Interviewer: The target is a DUF7884 domain-containing protein from Bacteria candidate phyla.

Target sequence: MIARLLPSPTAARAAAILREVFSGIQGPLSFRLWDGTGVPLSGDKPLCMVAIKSPEAFLHLIRNPSPYHFAEAYVQGKIDLEGDLFSVMPVANQLEEVRLPLLQKLRLVLSLWRR

Starting minibinder: SNEILSKAEKQELKDKYEEFAEIRAEHKAEIKELKKEGTKEAKKLIKAYKERIDDINDLMREIVEELAAQ

The predicted pose of the binder on its target:
Amino acid sequence: MIARLLPSPTAARAAAILREVFSGIQGPLSFRLWDGTGVPLSGDKPLCMVAIKSPEAFLHLIRNPSPYHFAEAYVQGKIDLEGDLFSVMPVANQLEEVRLPLLQKLRLVLSLWRR
Amino acid sequence: SNEILSKAEKQELKDKYEEFAEIRAEHKAEIKELKKEGTKEAKKLIKAYKERIDDINDLMREIVEELAAQ
Repeated sequence: MIARLLPSPTAARAAAILREVFSGIQGPLSFRLWDGTGVPLSGDKPLCMVAIKSPEAFLHLIRNPSPYHFAEAYVQGKIDLEGDLFSVMPVANQLEEVRLPLLQKLRLVLSLWRR
Repeated sequence: SNEILSKAEKQELKDKYEEFAEIRAEHKAEIKELKKEGTKEAKKLIKAYKERIDDINDLMREIVEELAAQ
């Protein structure tokens, strides 16, 4: 029997994955993780920051990245958007192009769900 | 995005399918135990396990579809 649901991934590990997965995103965007870790992606000075509040929110976004899933996560309070909200639109359009090969996605999901 | 998988990659997909099936069984067993508690916290965990089971079912379907396309 597995342990009850516990936060699994470290913020450092999640940061590395975000850099890998979103490396092609153009725009003044950064992430902030649940422990306060910052993850700048492109540009020298981010105008908008996506705050990812839990490892579970991180998994939902990485497993199926899309403007729809980011919007859903925002409505559900799993992420917050801070800063210049007008700068989000170009980044949102790019999210439909983010794809993980199936094997990489499966390895990621399992690593986040197991200790 | 490669449409053709190596023999090793196909085997890894099959192994992942079985891993997800095992995790799903463990989650179902945890839900059964949590239902005996009846607390608000247990109900929140049950919901979280059910959501994860839904995700597992989707991932297992993706694996089957990928293997069938090979």

Designer: Every structure and binding outcome here is a computed prediction, not a measurement.

Interviewer: The binder's Asp55, in its second helix, forms a salt bridge with target Arg63. If I put tryptophan in its place, does predicted binding go down?

Designer: No, it goes up. Trp55 lies against target Leu59, Ile62, Arg63, Val109 and Trp113, while binder Asp58 takes over the salt bridge. The large ring probably buries a hydrophobic patch that aspartate cannot cover. This becomes the working design.

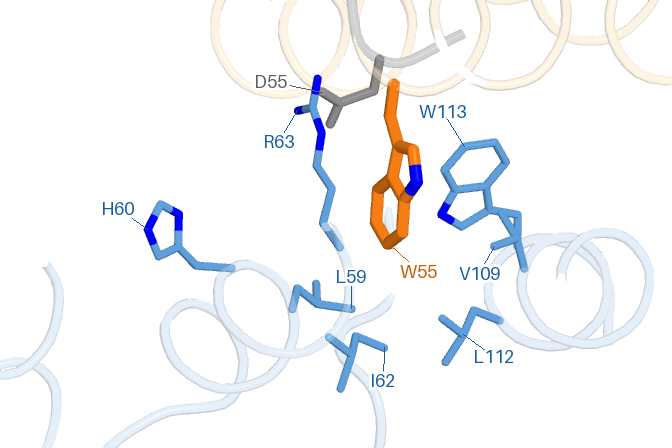
Tryptophan (orange) in place of Asp55 (gray), with target residues including Ile62, Arg63 and Trp113 in blue. Throughout, dashed lines are the polar contacts of just the one model drawn; the text follows the consensus of the predictions, so the two can differ.

Interviewer: The binder's own Leu59 touches target Leu106 and Val109. Would a mutant with glutamine there beat the working design?

Designer: Probably not; it is predicted to fall far short, with no reliable bound arrangement. A polar amide likely suits those greasy neighbours poorly.

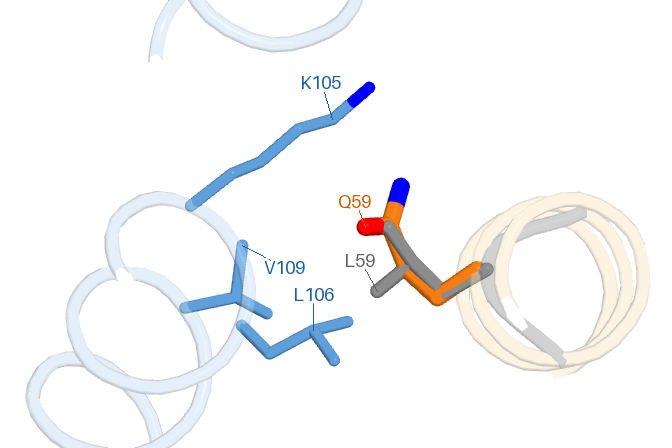
Glutamine in place of binder Leu59, overlaid on the earlier pose near target Leu106 and Val109.

Interviewer: Binder Glu62 touches target Leu102 and pairs with Lys105. Does aspartate in its place help or hurt?

Designer: Neither, in the prediction. The shorter acid keeps Leu102 but loses the salt bridge, which seems dispensable. Glu62 stays.

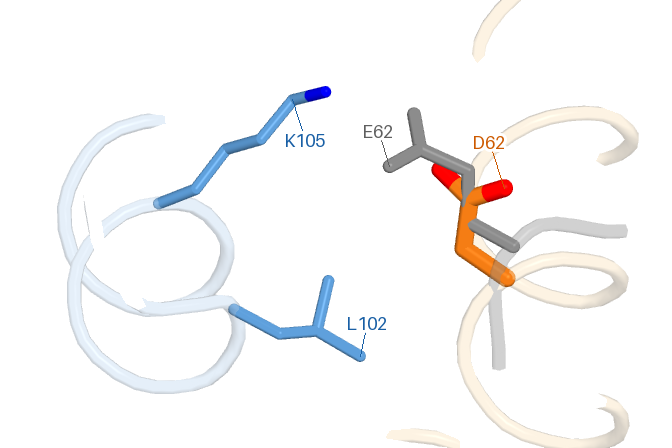
Aspartate in place of Glu62, with target Leu102 and Lys105.

Interviewer: How would the binder fare with tyrosine in place of Trp55, on that hydrophobic patch, and asparagine in place of Ile56, against target Trp113?

Designer: Likely far worse than the working design. Tyr55 misses target Leu59 and Ile62, while Asn56 still meets Trp113. The smaller ring, the added polarity or both could be responsible.

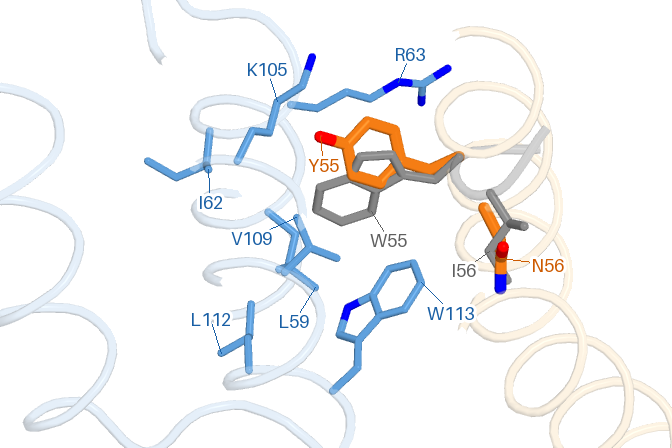
Tyrosine and asparagine in place of Trp55 and Ile56, near target Ile62, Val109 and Trp113.

Interviewer: Binder Glu30 grazes target Arg4, and Arg52 meets target Leu6, Trp113 and the Pro7 backbone. If I introduce glutamine and phenylalanine there, respectively, plus histidine for Trp55 on its patch and tryptophan for Glu62 beside target Lys105, does predicted binding go down?

Designer: Yes, it drops sharply, and no convincing complex emerges. Losing Trp55 is a plausible cause, but the substitutions cannot be separated.

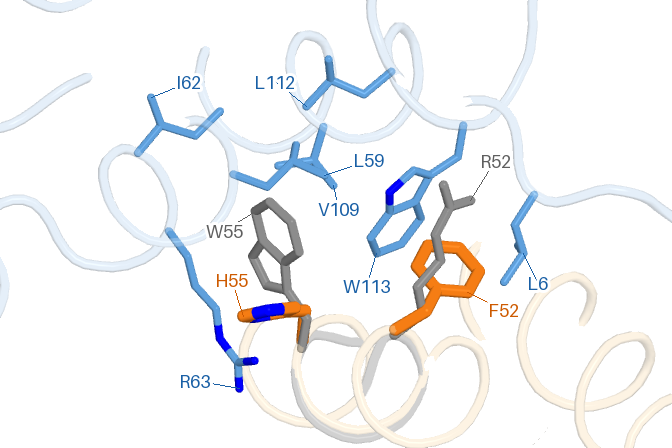
Histidine and phenylalanine in place of Trp55 and Arg52, overlaid on the earlier pose near target Leu6, Arg63 and Trp113.

Interviewer: Would glutamate alone in place of Trp55, on the patch beside target Arg63, beat the working design?

Designer: Probably not; its predicted binding is far weaker. Glu55 pairs with Arg63 and touches Trp113, but loses target Leu59, Ile62 and Val109. The binder shifts, and its Asp58 loses its salt bridge. A charge pair apparently cannot replace the ring's coverage.

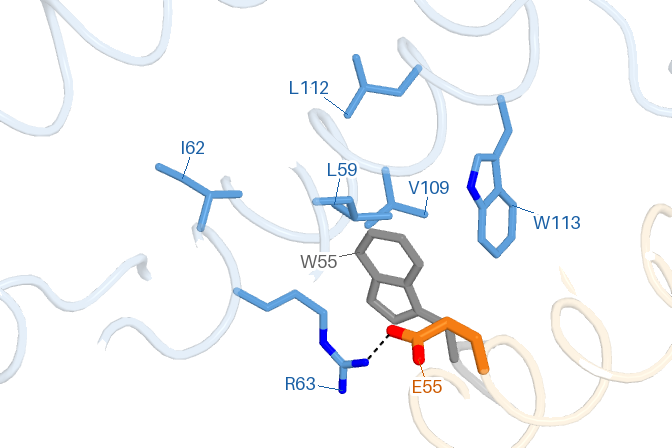
Glutamate in place of Trp55, with target Ile62, Arg63, Val109 and Trp113.

Interviewer: Binder His27 brushes target Leu6. Does asparagine there help or hurt, alongside aspartate back in place of Trp55 on the patch?

Designer: It hurts predicted binding. Asn27 still brushes Leu6, and Asp55 bridges to target Arg63 but reaches only Trp113 besides. That fits a preference for tryptophan, though the contacts don't explain why the loss is milder than with glutamate.

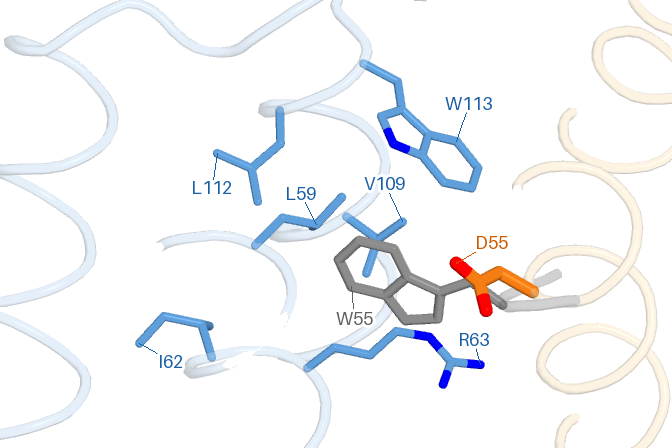
Aspartate in place of Trp55, with target Ile62, Arg63, Val109 and Trp113.

Interviewer: How would the binder fare with valine in place of Arg52 and tyrosine in place of Trp55, both neighbours of target Trp113?

Designer: Likely far worse, with no dependable placement on the target. Valine cannot make Arg52's hydrogen bond to the target backbone, and tyrosine is smaller than tryptophan; either might matter.

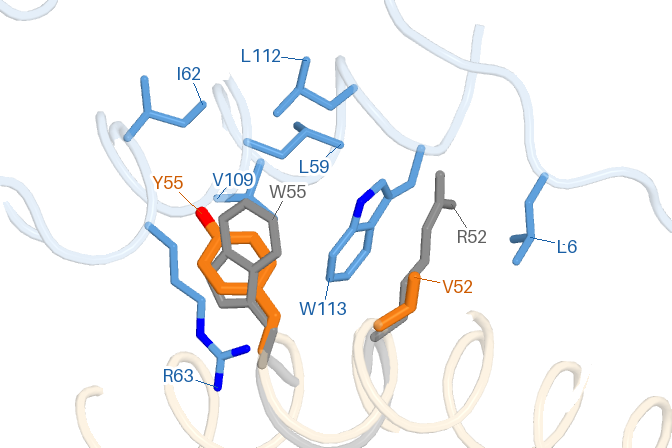
Valine and tyrosine in place of Arg52 and Trp55, overlaid on the earlier pose near target Leu6, Arg63 and Trp113.

Interviewer: Binder Glu19 touches target Leu110 and pairs with Arg114, while Glu51 skims target Arg63. If I introduce histidine at 19 and alanine at 51, does predicted binding go down?

Designer: Yes, steeply, and the binding arrangement becomes uncertain. Removing two acids near target arginines may weaken the electrostatic attraction.

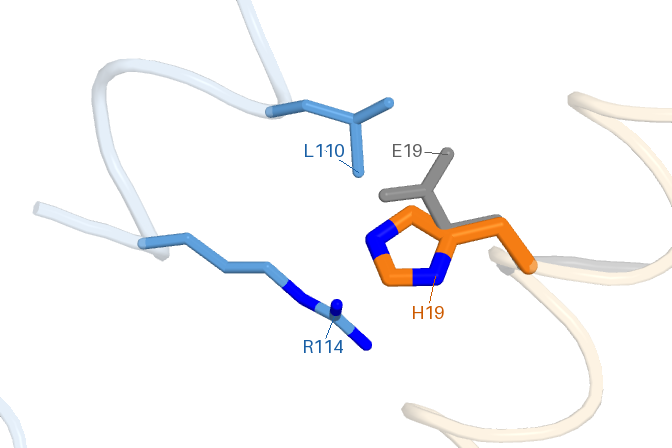
Histidine in place of Glu19, overlaid on the earlier pose near target Leu110 and Arg114.

Interviewer: Take histidine for Glu12, asparagine for Glu19, valine for Ile23 and asparagine for Ile63. The originals meet target Leu103 and Arg107, Leu110 and Arg114, Arg114, and Leu106, respectively. Would that mutant beat the working design?

Designer: Probably not; it is predicted to trail badly, without a trustworthy pose. It removes two salt-bridging acids and makes a hydrophobic contact polar, so several causes are possible.

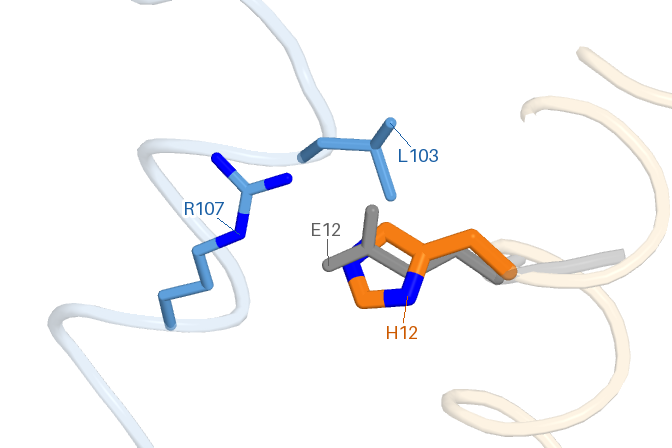
Histidine in place of Glu12, overlaid on the earlier pose near target Leu103 and Arg107.

Interviewer: Does leucine in place of Glu30, which only grazes target Arg4, help or hurt?

Designer: Neither, as modelled. Leucine's contact is just as faint, suggesting this position contributes little in this pose. Glu30 stays.

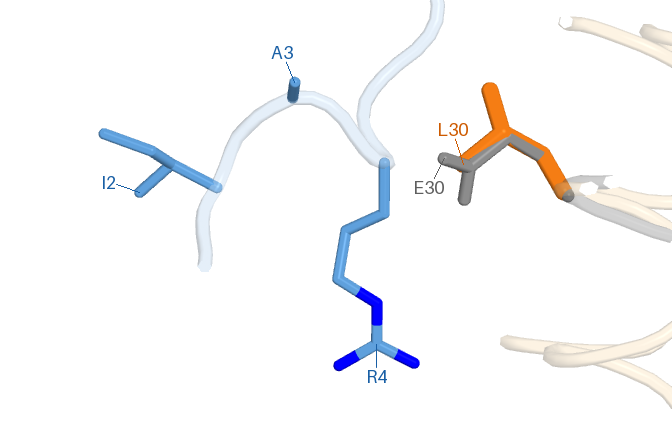
Leucine in place of Glu30, with target Ile2, Ala3 and Arg4.

Interviewer: Binder Tyr49 touches target Leu6 and hydrogen-bonds to the Arg4 backbone. How would histidine fare there?

Designer: Likely better, and it joins the working design. The hydrogen bond goes, but His49 meets both Leu5 and Leu6, and binder His27 gains Leu5. The smaller ring may let this target loop settle closer.

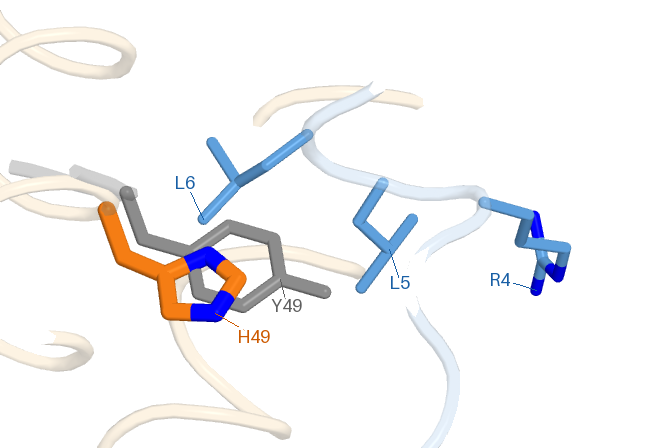
Histidine in place of Tyr49, with target Arg4, Leu5 and Leu6.

Interviewer: Binder Glu12 pairs with target Arg107, Leu13 touches Leu102 and Leu103, Ile23 touches Arg114, and Ala48 brushes Leu6. If I introduce arginine, valine, leucine and glycine, respectively, does predicted binding go down?

Designer: Yes, it plunges, leaving no credible pose. Arg12 could repel target Arg107, and glycine could loosen the second helix, but neither is tested alone.

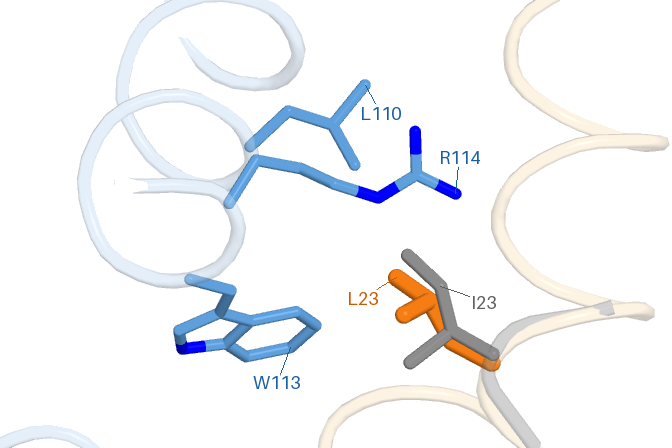
Leucine in place of Ile23, overlaid on the earlier pose near target Leu110, Trp113 and Arg114.

Interviewer: Binder Lys16 lies against target Leu106, Arg107 and Leu110. Arg52 meets target Leu6, Trp113 and now the Leu5 backbone. Would isoleucine at 16 with asparagine at 52 beat the working design?

Designer: Most likely, yes, and both carry forward. Ile16 keeps the two leucines, and Asn52 keeps the backbone hydrogen bond and Trp113. Binder Glu22 gains a salt bridge to target Arg114, and His27 reaches Trp113 and the Leu5 backbone, though some hydrophobic contacts elsewhere lapse. Shedding positive charge near an arginine-rich surface may help, but the credit belongs to the pair.

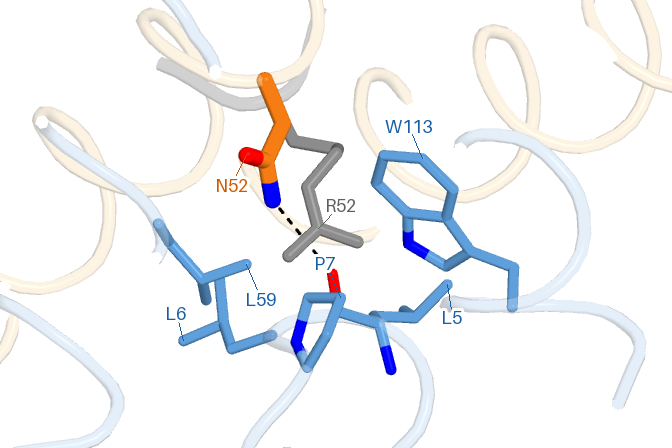
Asparagine in place of Arg52, with target Leu5, Leu6, Pro7 and Trp113.

Interviewer: Binder Glu9 rests on target Leu103. Does aspartate in its place help or hurt?

Designer: Neither is predicted. Aspartate keeps the contact, so the extra length seems unnecessary. Glu9 stays.

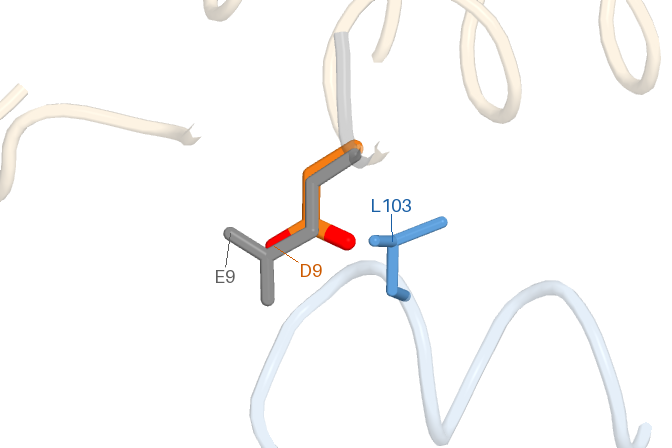
Aspartate in place of Glu9, with target Leu103.

Interviewer: How would phenylalanine fare in place of Glu62, which touches target Leu102 and pairs with Lys105?

Designer: Likely on par with the working design, so it isn't kept. Phe62 retains Leu102 without the salt bridge. Elsewhere, binder Glu30 and Glu37 pair with target Arg4, while Glu22 and Glu26 release Arg114. Again, the Lys105 bridge looks optional.

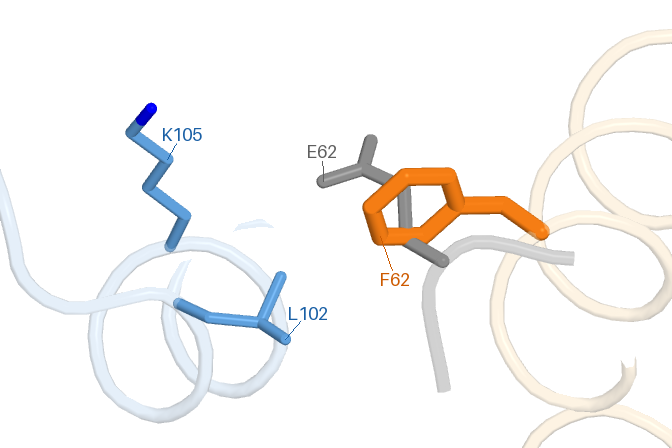
Phenylalanine in place of Glu62, with target Leu102 and Lys105.

Interviewer: Binder Glu33 and Asp58 currently lack stable contacts, Leu34 brushes target Met1, and Leu45 brushes Met1 and Leu6. If I introduce isoleucine at 33, phenylalanine at 34, glutamine at 45 and glutamate at 58, does predicted binding go down?

Designer: No, it rises, and all four are kept. Ile33 rests against target Arg4 and Glu58 bridges to Arg63, while Phe34 and Gln45 only graze Arg4 and Pro7, respectively. Binder Glu30 also pairs with Arg4 and Phe20 regains Leu106, though some contacts with target Leu5 and Leu6 go. Better engagement of the two arginines may explain the gain, but no substitution is isolated.

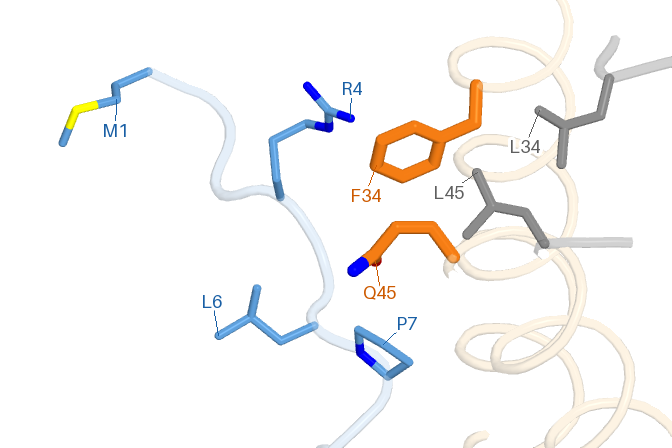
Glutamine and phenylalanine in place of Leu45 and Leu34, with target Met1, Arg4, Leu6 and Pro7.

Interviewer: Which design comes out best overall?

Designer: That last one, with Ile16, Ile33, Phe34, Gln45, His49, Asn52, Trp55 and Glu58. It is predicted to bind far better than the start, and its interface is modelled with confidence.

Final sequence: SNEILSKAEKQELKDIYEEFAEIRAEHKAEIKIFKKEGTKEAKKQIKAHKENIDWINELMREIVEELAAQ

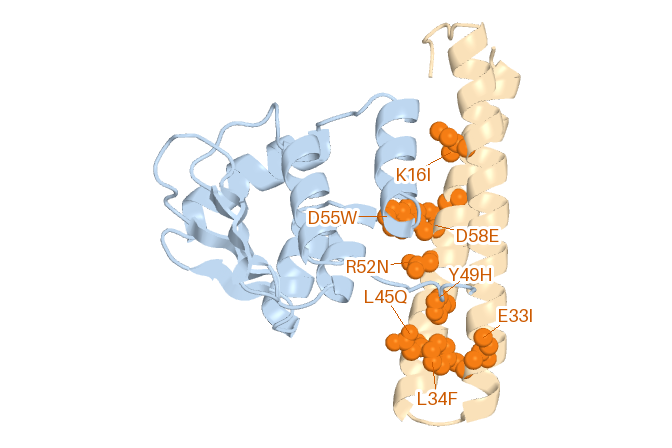
The final complex, with the target pale blue, the binder pale orange and side chains changed from the start as orange spheres.

Interviewer: What does this target want from a binder?

Designer: The predictions favor a hydrophobic core edged with acids. The clearest preferences are tryptophan at binder position 55, covering target Ile62, Arg63, Val109, Leu112 and Trp113, and leucine at 59, against Leu106 and Val109. Binder Leu13, Ile16, Phe20, Ile23, Ile56 and Ile63 extend the nonpolar face along the target from Leu103 to Trp113.

Around it, binder glutamates pair with target arginines: 12 with Arg107, 22 and 26 with Arg114, 30 with Arg4, and 58 with Arg63, although those pairings are not individually shown to be necessary. Beside the target's N-terminal loop, histidine is favored over tyrosine at 49, and Asn52 supplies a hydrogen bond to the loop's backbone. Positions 9, 30 and 62 tolerate some change.

The predictions argue against giving up Trp55, even for a salt bridge, and against a polar side chain at 59. Less certainly, they discourage stripping several acids from beside the target's arginines or placing positive charge opposite them.